# Reviewing a minibinder against a Rodentolepis nana PDZ protein

The binder covers a patch of strands and adjoining loops on a PDZ domain-containing protein from Rodentolepis nana. This surface mixes tyrosine rings and aliphatic side chains with small residues, accessible backbone and several basic groups.

Target sequence: MSRGSGNPLGSESTTPTASKQRLHRSASREDRKPSWKGWIRLVKPDPGDSFGIGLSKGLSSRGIYVSAIRPGSVADTSGLLQIYDRILKVNELSTRGRTCREVVAMIRRSSPVLDLFVHRRR

Starting binder, a 94-residue helical minibinder: SIEEKAKGMSPEEAAKAALQLVEEHFKRRELPANPGNYDKKKIREDLKFVEDAIIILSVVKDKLKELSDDEKERVAIHYNAMKNRRDEYKELLQ

Co-folded model of the target and the binder:
């Protein structure tokens, strides 16, 4: 996704996609924290549909969390997203300091592909 | 009524009831794609359901010292979600 033009070596056509997953530096330290972080990808077959993700803030109005997943939606049928997941990034953009309304707008503009960087506890 | 039921519940009972109410609401797939076309009677019924959930979650929120950190976070997530949905439904009824 990122940096299609940013591969100066030219010989690793599949590397740019995998590089986001190699940025799991927090994952290399996850033995110290009982949690998981990772990228997930949702693909919408119809641009008029929603991904089916409900969002809210957490304790002390902090963080953007999945509060609901609509049955039958892309988010539901994918099996990749869970209620209580914290959304750290939408595509390449951080959710830090953003309202739920802003993040919903970021997700709605993500058509047909949505990449989410998710922090999941346990 | 929900207020009376919530007052008689332990924190764990109230949290479980609140989560059930929230889950039942989402199973109904309630948000209209076009708010102007949605039946206002249905919206009012859903709003009552959401307001009841807020009351239960408010009781649990006030007793957070008896919940684990994870449970506190989950209650907060649902509480904030229900408040957002209440506000949306009130806008739809304008």
């Amino acid at each position: 996704m990122s940096r299609g033009s940013g591969n100066p070596l030219g010989s690793e056509s599949t590397t740019p996609t995998a590089s986001k997953q190699r940025l799991h530096r927090s994952a290399s330290r996850e033995d110290r924290k009982p949690s998981w972080k990772g990228w997930i990808r949702l693909v919408k077959p119809d641009p008029g549909d929603s991904f089916g993700i409900g969002l809210s803030k957490g304790l002390s109005s902090r963080g953007i969390y999945v509060s609901a997943i609509r049955p039958g939606s892309v988010a539901d049928t994918s099996g990749l997203l869970q209620i209580y997941d914290r959304i750290l990034k939408v595509n390449e953009l951080s959710t830090r300091g953003r309202t739920c309304r802003e993040v919903v707008a970021m997700i709605r503009r993500s058509s047909p592909v949505l990449d989410l960087f998710v922090h999941r506890r346990r | 009524s929900i207020e009376e039921k919530a007052k008689g519940m332990s924190p764990e009972e109230a949290a479980k009831a609140a989560l059930q109410l929230v889950e039942e609401h989402f199973k109904r797939r309630e948000l209209p794609a076009n708010p102007g076309n949605y039946d206002k009677k249905k919206i009012r019924e859903d709003l009552k359901f959401v307001e009841d959930a807020i009351i239960i979650l408010s009781v649990v929120k006030d007793k957070l010292k008896e919940l684990s950190d994870d449970e506190k976070e989950r209650v907060a997530i649902h509480y904030n979600a229900m408040k957002n949905r209440r506000d949306e439904y009130k806008e739809l009824l304008q």

All structures here are predicted, and every change in binding is a computational model's estimate rather than a measurement.

Binder helix 4 makes most of the starting contacts, lying across target Ser56 to Leu59, Tyr65, Ser67 and Tyr84, while its Asp70 forms a salt bridge with target Arg122. From helix 2, binder Phe26 rests on target Ala68. Each step alters the parent sequence, meaning the best binder so far.

## Step 1: Val50Leu

Val50, in helix 3, has no steady contact with the target. Lengthening it to leucine gives a predicted loss, so valine stays. Leucine makes no lasting contact either, leaving the result unexplained by the interface.

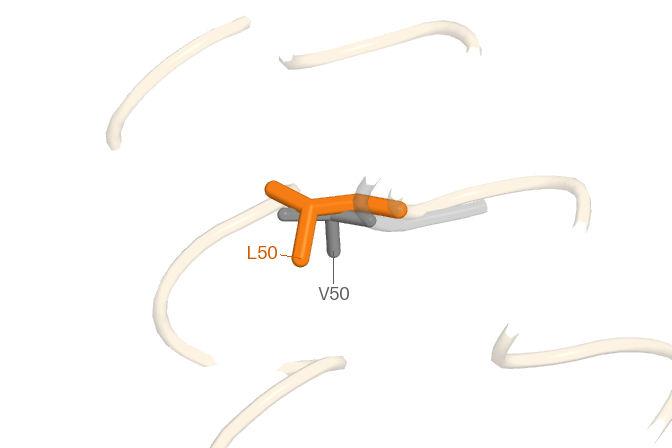
Val50Leu has no target residue near enough to draw; close-ups show old side chains in gray, new ones in orange and any target residues in blue. Dashes in these pictures mark polar contacts in a single prediction; the discussion ignores those that don't recur across predictions.

## Step 2: Phe26Tyr, Glu73Asp and Asn84Arg

Phe26 contacts target Ala68. In helix 4, Glu73 lies against target Leu59 and Tyr65 and hydrogen-bonds to that leucine's backbone, while Asn84 grazes target Leu55 and Ser56. The variant scores far below the parent sequence and is dropped.

The binder shifts: Tyr26 meets target Ile83, Asp73 bonds to the backbone of target Leu59 and Ser60, and Arg84 brushes target Ala68. Binder Ala76 and Asn80 lose contacts along target Lys57 and Gly58. The shorter aspartate may pull helix 4 out of register, though its effect is not isolated.

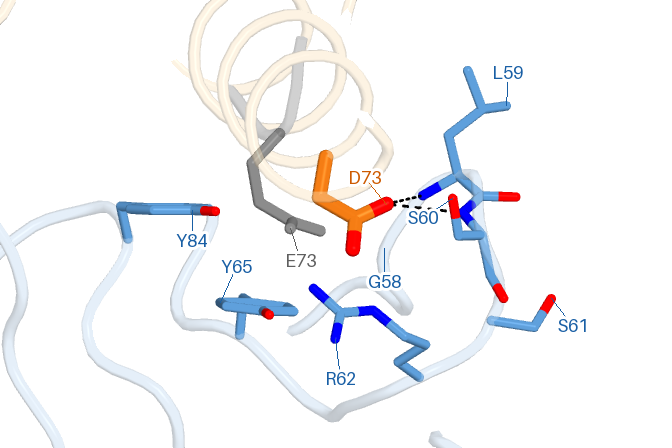
Glu73Asp is shown with target Gly58, Leu59, Ser60 and Tyr65.

## Step 3: Ile55Val

Ile55 sits in helix 3 without a regular target partner. With valine, predicted binding is essentially unchanged, and the parent sequence stands. The smaller side chain also stays off the target.

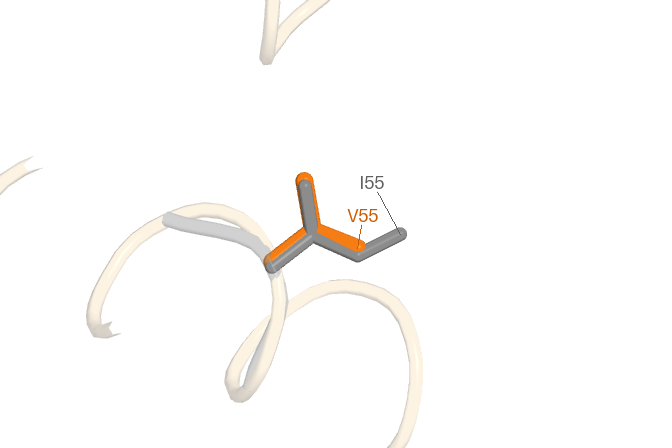
Ile55Val appears with no target residue in drawing range.

## Step 4: Glu30Trp, Val59Thr and Glu88Gln

Binder Glu30 lies in a loop, Val59 in helix 3 and Glu88 in helix 4, and none consistently touches the target. Together the substitutions bring a predicted gain, and all three enter the parent sequence.

Trp30 now lies against target Ala68, Ile69 and Arg70, whereas the other two remain out of contact. A broad indole ring suits both aliphatic surface and an arginine side chain, making tryptophan a plausible contributor, but no variant separates the three.

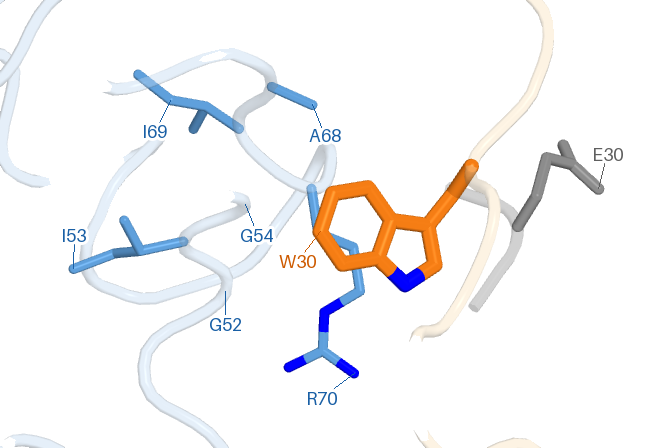
Glu30Trp is shown near target Ala68, Ile69 and Arg70, with the old binder laid onto the new pose.

## Step 5: Glu23Arg, Leu64Asn and Arg74Ser

Target Tyr84 has a hydrogen bond with binder Glu23 of helix 2 and is flanked by binder Arg74 of helix 4. Leu64, in a binder loop, has no stable target contact. The result is a large predicted loss, and the set is discarded.

No reliable bound arrangement emerges. Disturbing two partners of the same tyrosine could be responsible, although an effect of the loop substitution cannot be excluded.

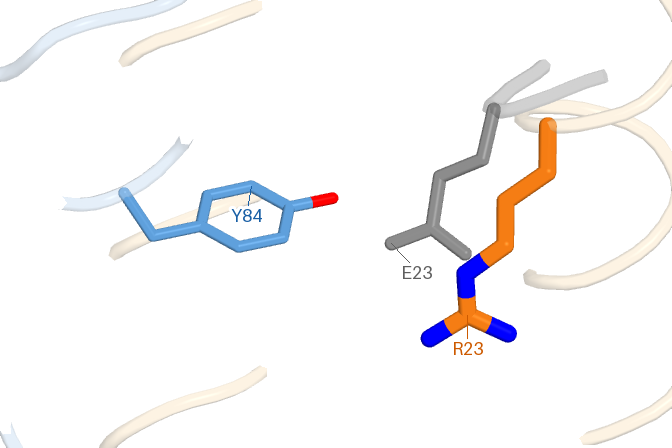
Glu23Arg appears beside target Tyr84, with the variant laid onto the earlier pose.

## Step 6: Ala76Ser

Ala76 of helix 4 sits against target Gly58 and Leu59. Serine scores about level with the parent sequence and is not adopted. It keeps both contacts, suggesting that a hydroxyl fits here but adds little.

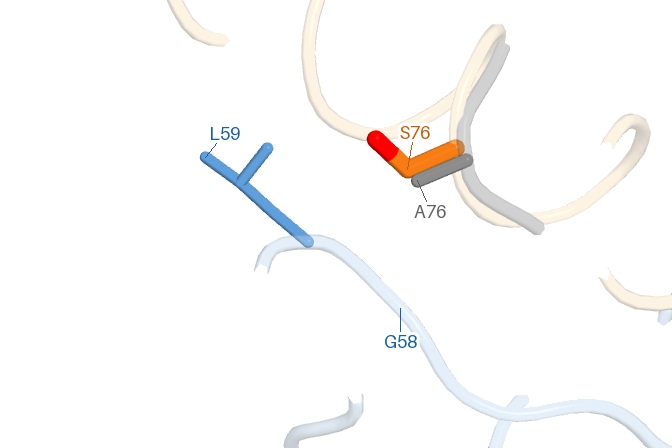
Ala76Ser is shown with target Gly58 and Leu59.

## Step 7: Ala15Arg

Ala15, in helix 2, makes no sustained target contact. Arginine is computed to be roughly neutral, so alanine remains.

Arg15 finds no partner either. Elsewhere, contacts form with target Ile83 and Arg70, while binder Glu23 loses target Tyr84 and binder Trp30 loses target Ala68 and Ile69. This edge of the interface seems able to trade contacts at little cost.

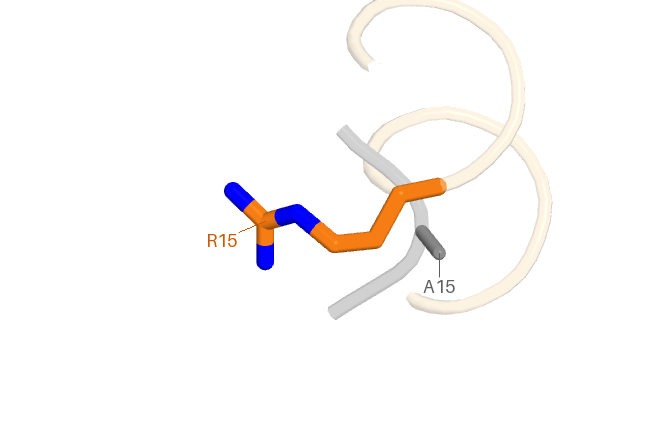
Ala15Arg is shown with no target residue close enough to include.

## Step 8: Glu73Asp, Arg74Thr and Ile77Phe

Along helix 4, Glu73 engages target Leu59 and Tyr65, and Arg74 leans on target Tyr84. Ile77 nestles among target Tyr65, Ser67 and Tyr84, with a backbone hydrogen bond to target Ser56. Predicted binding is sharply reduced, and the parent sequence is retained.

The variant cannot be placed with confidence. A rigid phenyl ring may crowd the isoleucine's niche while the two shorter side chains lose reach, but these effects cannot be separated.

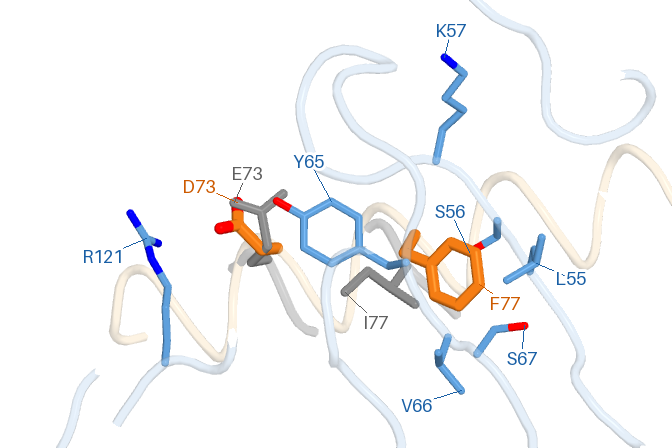
Ile77Phe and Glu73Asp are overlaid on the earlier pose near target Ser56, Lys57, Tyr65 and Ser67.

## Step 9: Phe26Lys

In the current parent sequence, Phe26 no longer holds a steady target contact. Lysine is expected to enhance affinity and is carried forward.

Lys26 rests on target Ile83, probably through its methylene chain, which would leave the charged tip in water. Target Arg70 gains a backbone hydrogen bond with binder Trp30 and a contact with binder Pro32. Binder Glu23 loses its bond to target Tyr84, and Trp30 leaves target Ile69. The benefit belongs to this one substitution, though it may act partly by resettling the loop.

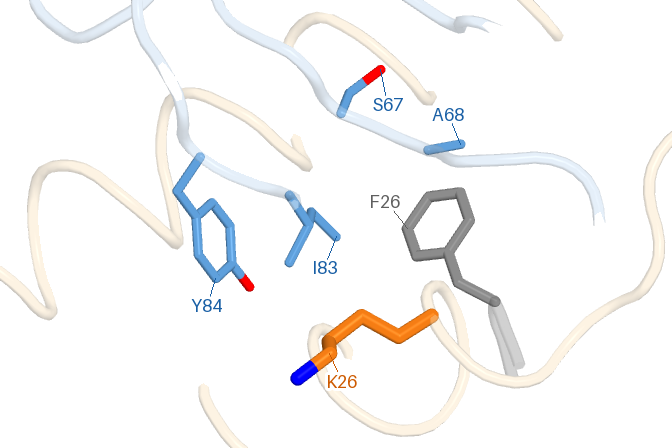
Phe26Lys is shown with target Ser67, Ala68, Ile83 and Tyr84.

## Step 10: Arg29Asp, Ala76Gln and Asn80Tyr

Loop residue Arg29 sits near the like charge of target Arg70, and Ala76 touches target Leu59. Asn80, in helix 4, lies against target Lys57 and hydrogen-bonds to the backbone of target Lys57 and Gly58. The combination is computed to be strongly unfavorable and is set aside.

Gln76 and Tyr80 keep their packing partners, but the backbone bonds disappear. Asp29 forms no salt bridge, and Pro32 leaves target Arg70. Losing the asparagine amide, well suited to pairing with backbone, may outweigh any relief of charge repulsion.

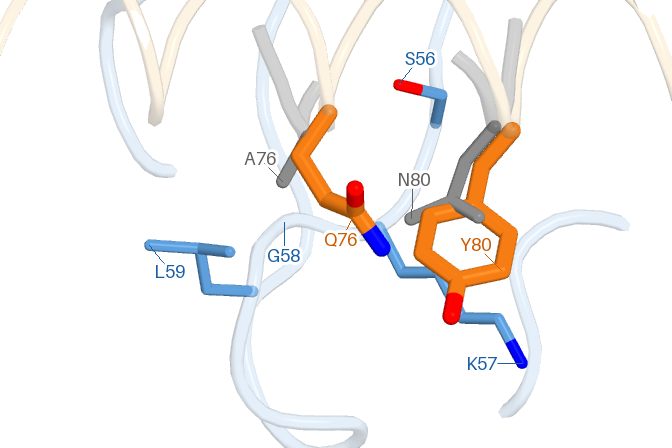
Asn80Tyr and Ala76Gln appear alongside target Ser56 to Leu59.

## Step 11: Lys5Glu

Lys5 of helix 1 has no persistent target partner. Reversing its charge leaves predicted binding about the same, and lysine is kept. Glutamate is likewise out of contact, which probably explains the indifference.

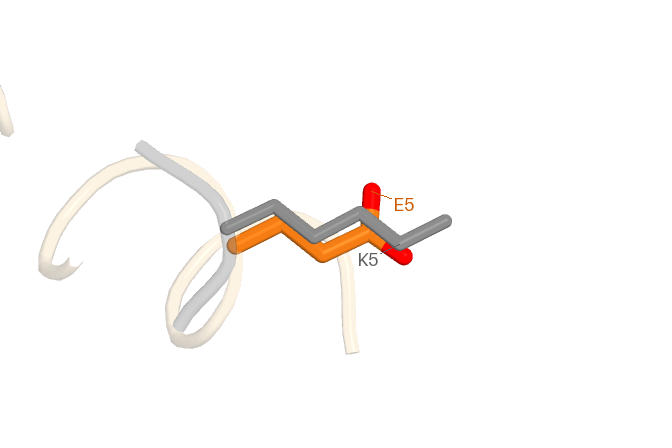
Lys5Glu is drawn with no target residue nearby.

## Step 12: Ile55Val

This helix 3 substitution recurs in the updated parent sequence, where Ile55 still lacks a steady target contact. Again there is no appreciable predicted change, and isoleucine stays. Valine gains no contact, so the missing methyl group appears unimportant.

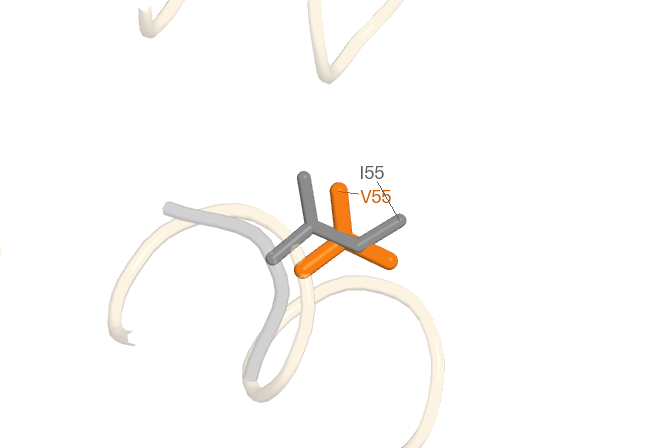
Ile55Val is shown without any target residue close enough to draw.

## Step 13: His78Tyr, Asn80Gln and Ala81Tyr

In helix 4, His78 both touches and hydrogen-bonds to target Tyr84, Asn80 bonds to the backbone of target Lys57 and Gly58, and Ala81 skims target Ser56 and Ser67. These replacements are expected to reduce affinity greatly, and none is kept.

The binder relocates, with Tyr78 on target Pro45 and Tyr81 at target Val43, Val74 and Ser78. Gln80 has no steady partner, and bonds to target Ser56 and Arg70 vanish. Three larger side chains probably cannot fit the original close approach.

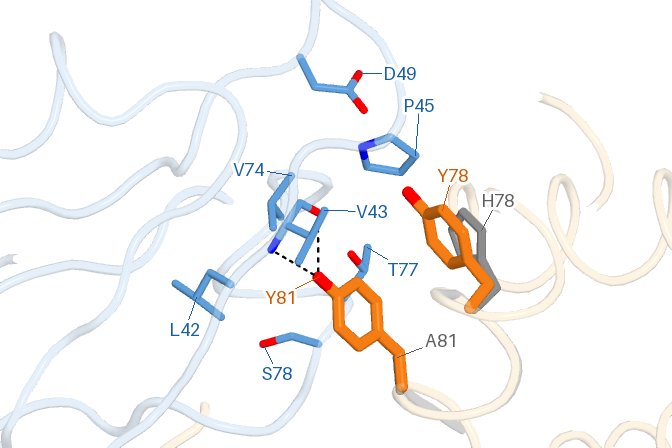
Ala81Tyr and His78Tyr are shown near target Val43, Pro45, Val74 and Ser78, with the old binder laid onto the new pose.

## Step 14: Ile77Glu

Ile77 occupies the niche formed by target Tyr65, Ser67 and Tyr84. Glutamate alone produces a large predicted loss and is rejected. The model finds no dependable pose, likely because a carboxylate is costly to bury and cannot reproduce isoleucine's hydrophobic packing.

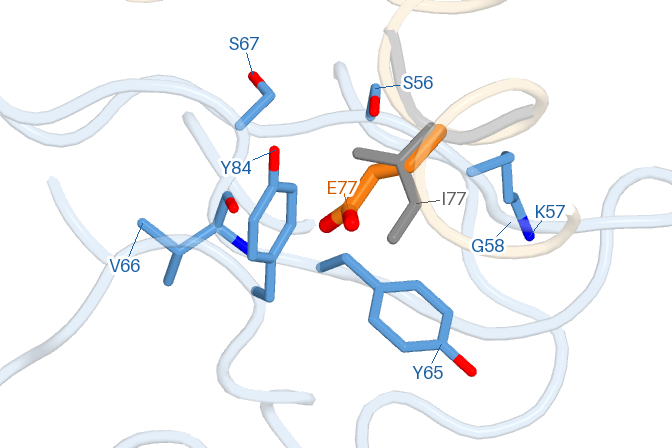
Ile77Glu is overlaid on the earlier pose among target Ser56, Tyr65, Ser67 and Tyr84.

## Step 15: Lys26Gln, Glu73Pro and Asn84Ser

Lys26 contacts target Ile83, Glu73 engages target Leu59 and Tyr65, and Asn84 lightly touches target Leu55 and Ser56. The variant scores below the parent sequence, which stands.

In a shifted pose, Gln26 meets target Ala68, Pro73 only grazes target Leu59, and Ser84 is out of contact. Contacts with target Arg70 and Arg121 are lost, while others form at target Gly52, Pro71 and Tyr84. Proline cannot supply glutamate's hydrogen bond and may distort the helix, though the other substitutions could contribute.

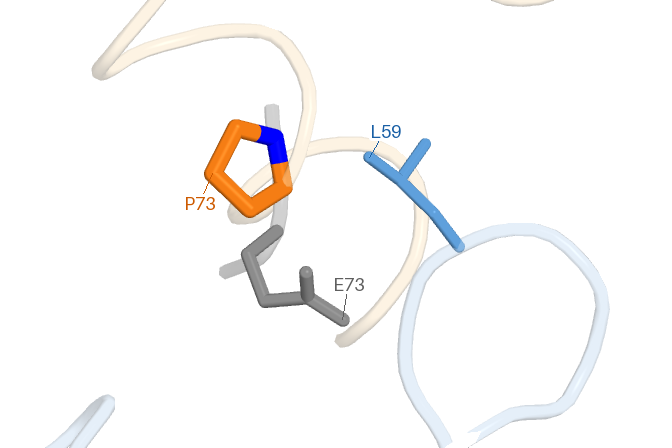
Glu73Pro appears beside target Leu59, with the old binder laid onto the new pose.

## Step 16: Val22Ile, Ala76Arg and His78Ser

Val22 of helix 2 just reaches target Tyr84, which binder His78 contacts and hydrogen-bonds to, and Ala76 adjoins target Leu59. Predicted binding is much reduced, so the set is not retained.

Ile22 and Ser78 both hydrogen-bond to target Tyr84, and Arg76 still touches target Leu59. However, the binder moves, losing bonds to target Ser56 and Arg70 and the salt bridge to target Arg121. Arginine's bulk or the loss of histidine's ring may unseat the helix.

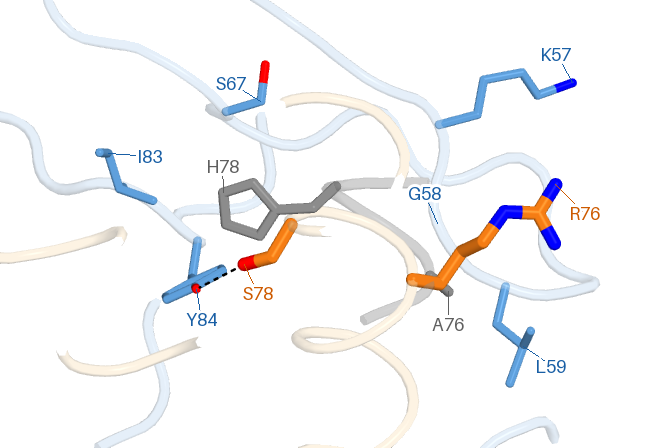
Ala76Arg and His78Ser are shown with target Gly58, Leu59, Ile83 and Tyr84.

## The resulting design and what the target wants

The best design comes from step 9, carries Phe26Lys, Glu30Trp, Val59Thr and Glu88Gln, and scores far above the start with a confidently predicted interface.

Final sequence: SIEEKAKGMSPEEAAKAALQLVEEHKKRRWLPANPGNYDKKKIREDLKFVEDAIIILSTVKDKLKELSDDEKERVAIHYNAMKNRRDQYKELLQ

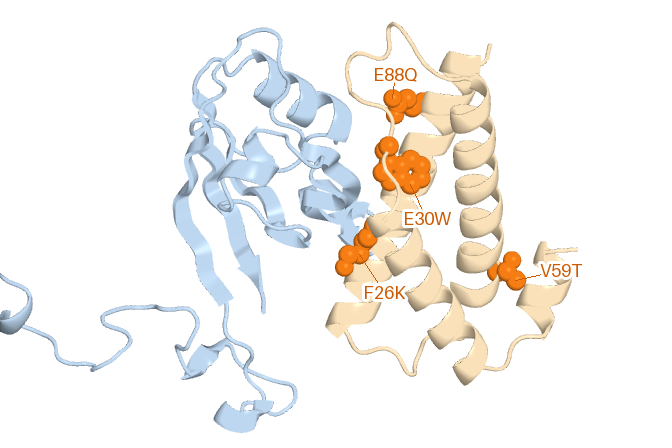
The final complex shows the target in pale blue, the binder in pale orange and the substituted side chains as orange spheres.

The predictions favor preserving the contact face of binder helix 4. The clearest case is an aliphatic Ile77 between target Tyr65 and Tyr84. Grouped substitutions also support Glu73 and Asn80 for hydrogen bonds to the target backbone, and Arg74 and His78 against target Tyr84. Binder position 76 accepts small alanine or serine, and Asp70 pairs with target Lys33 and Arg121, though it is never varied.

Beside this core, the predictions favor Lys26 against target Ile83 and a binder loop that meets target Arg70 through Trp30 and Pro32. They disfavor an acid at binder position 77 and, for unclear reasons, leucine at 50. With less certainty about individual causes, they also argue against aspartate or proline at 73 and added bulk at 76, 77, 80 or 81.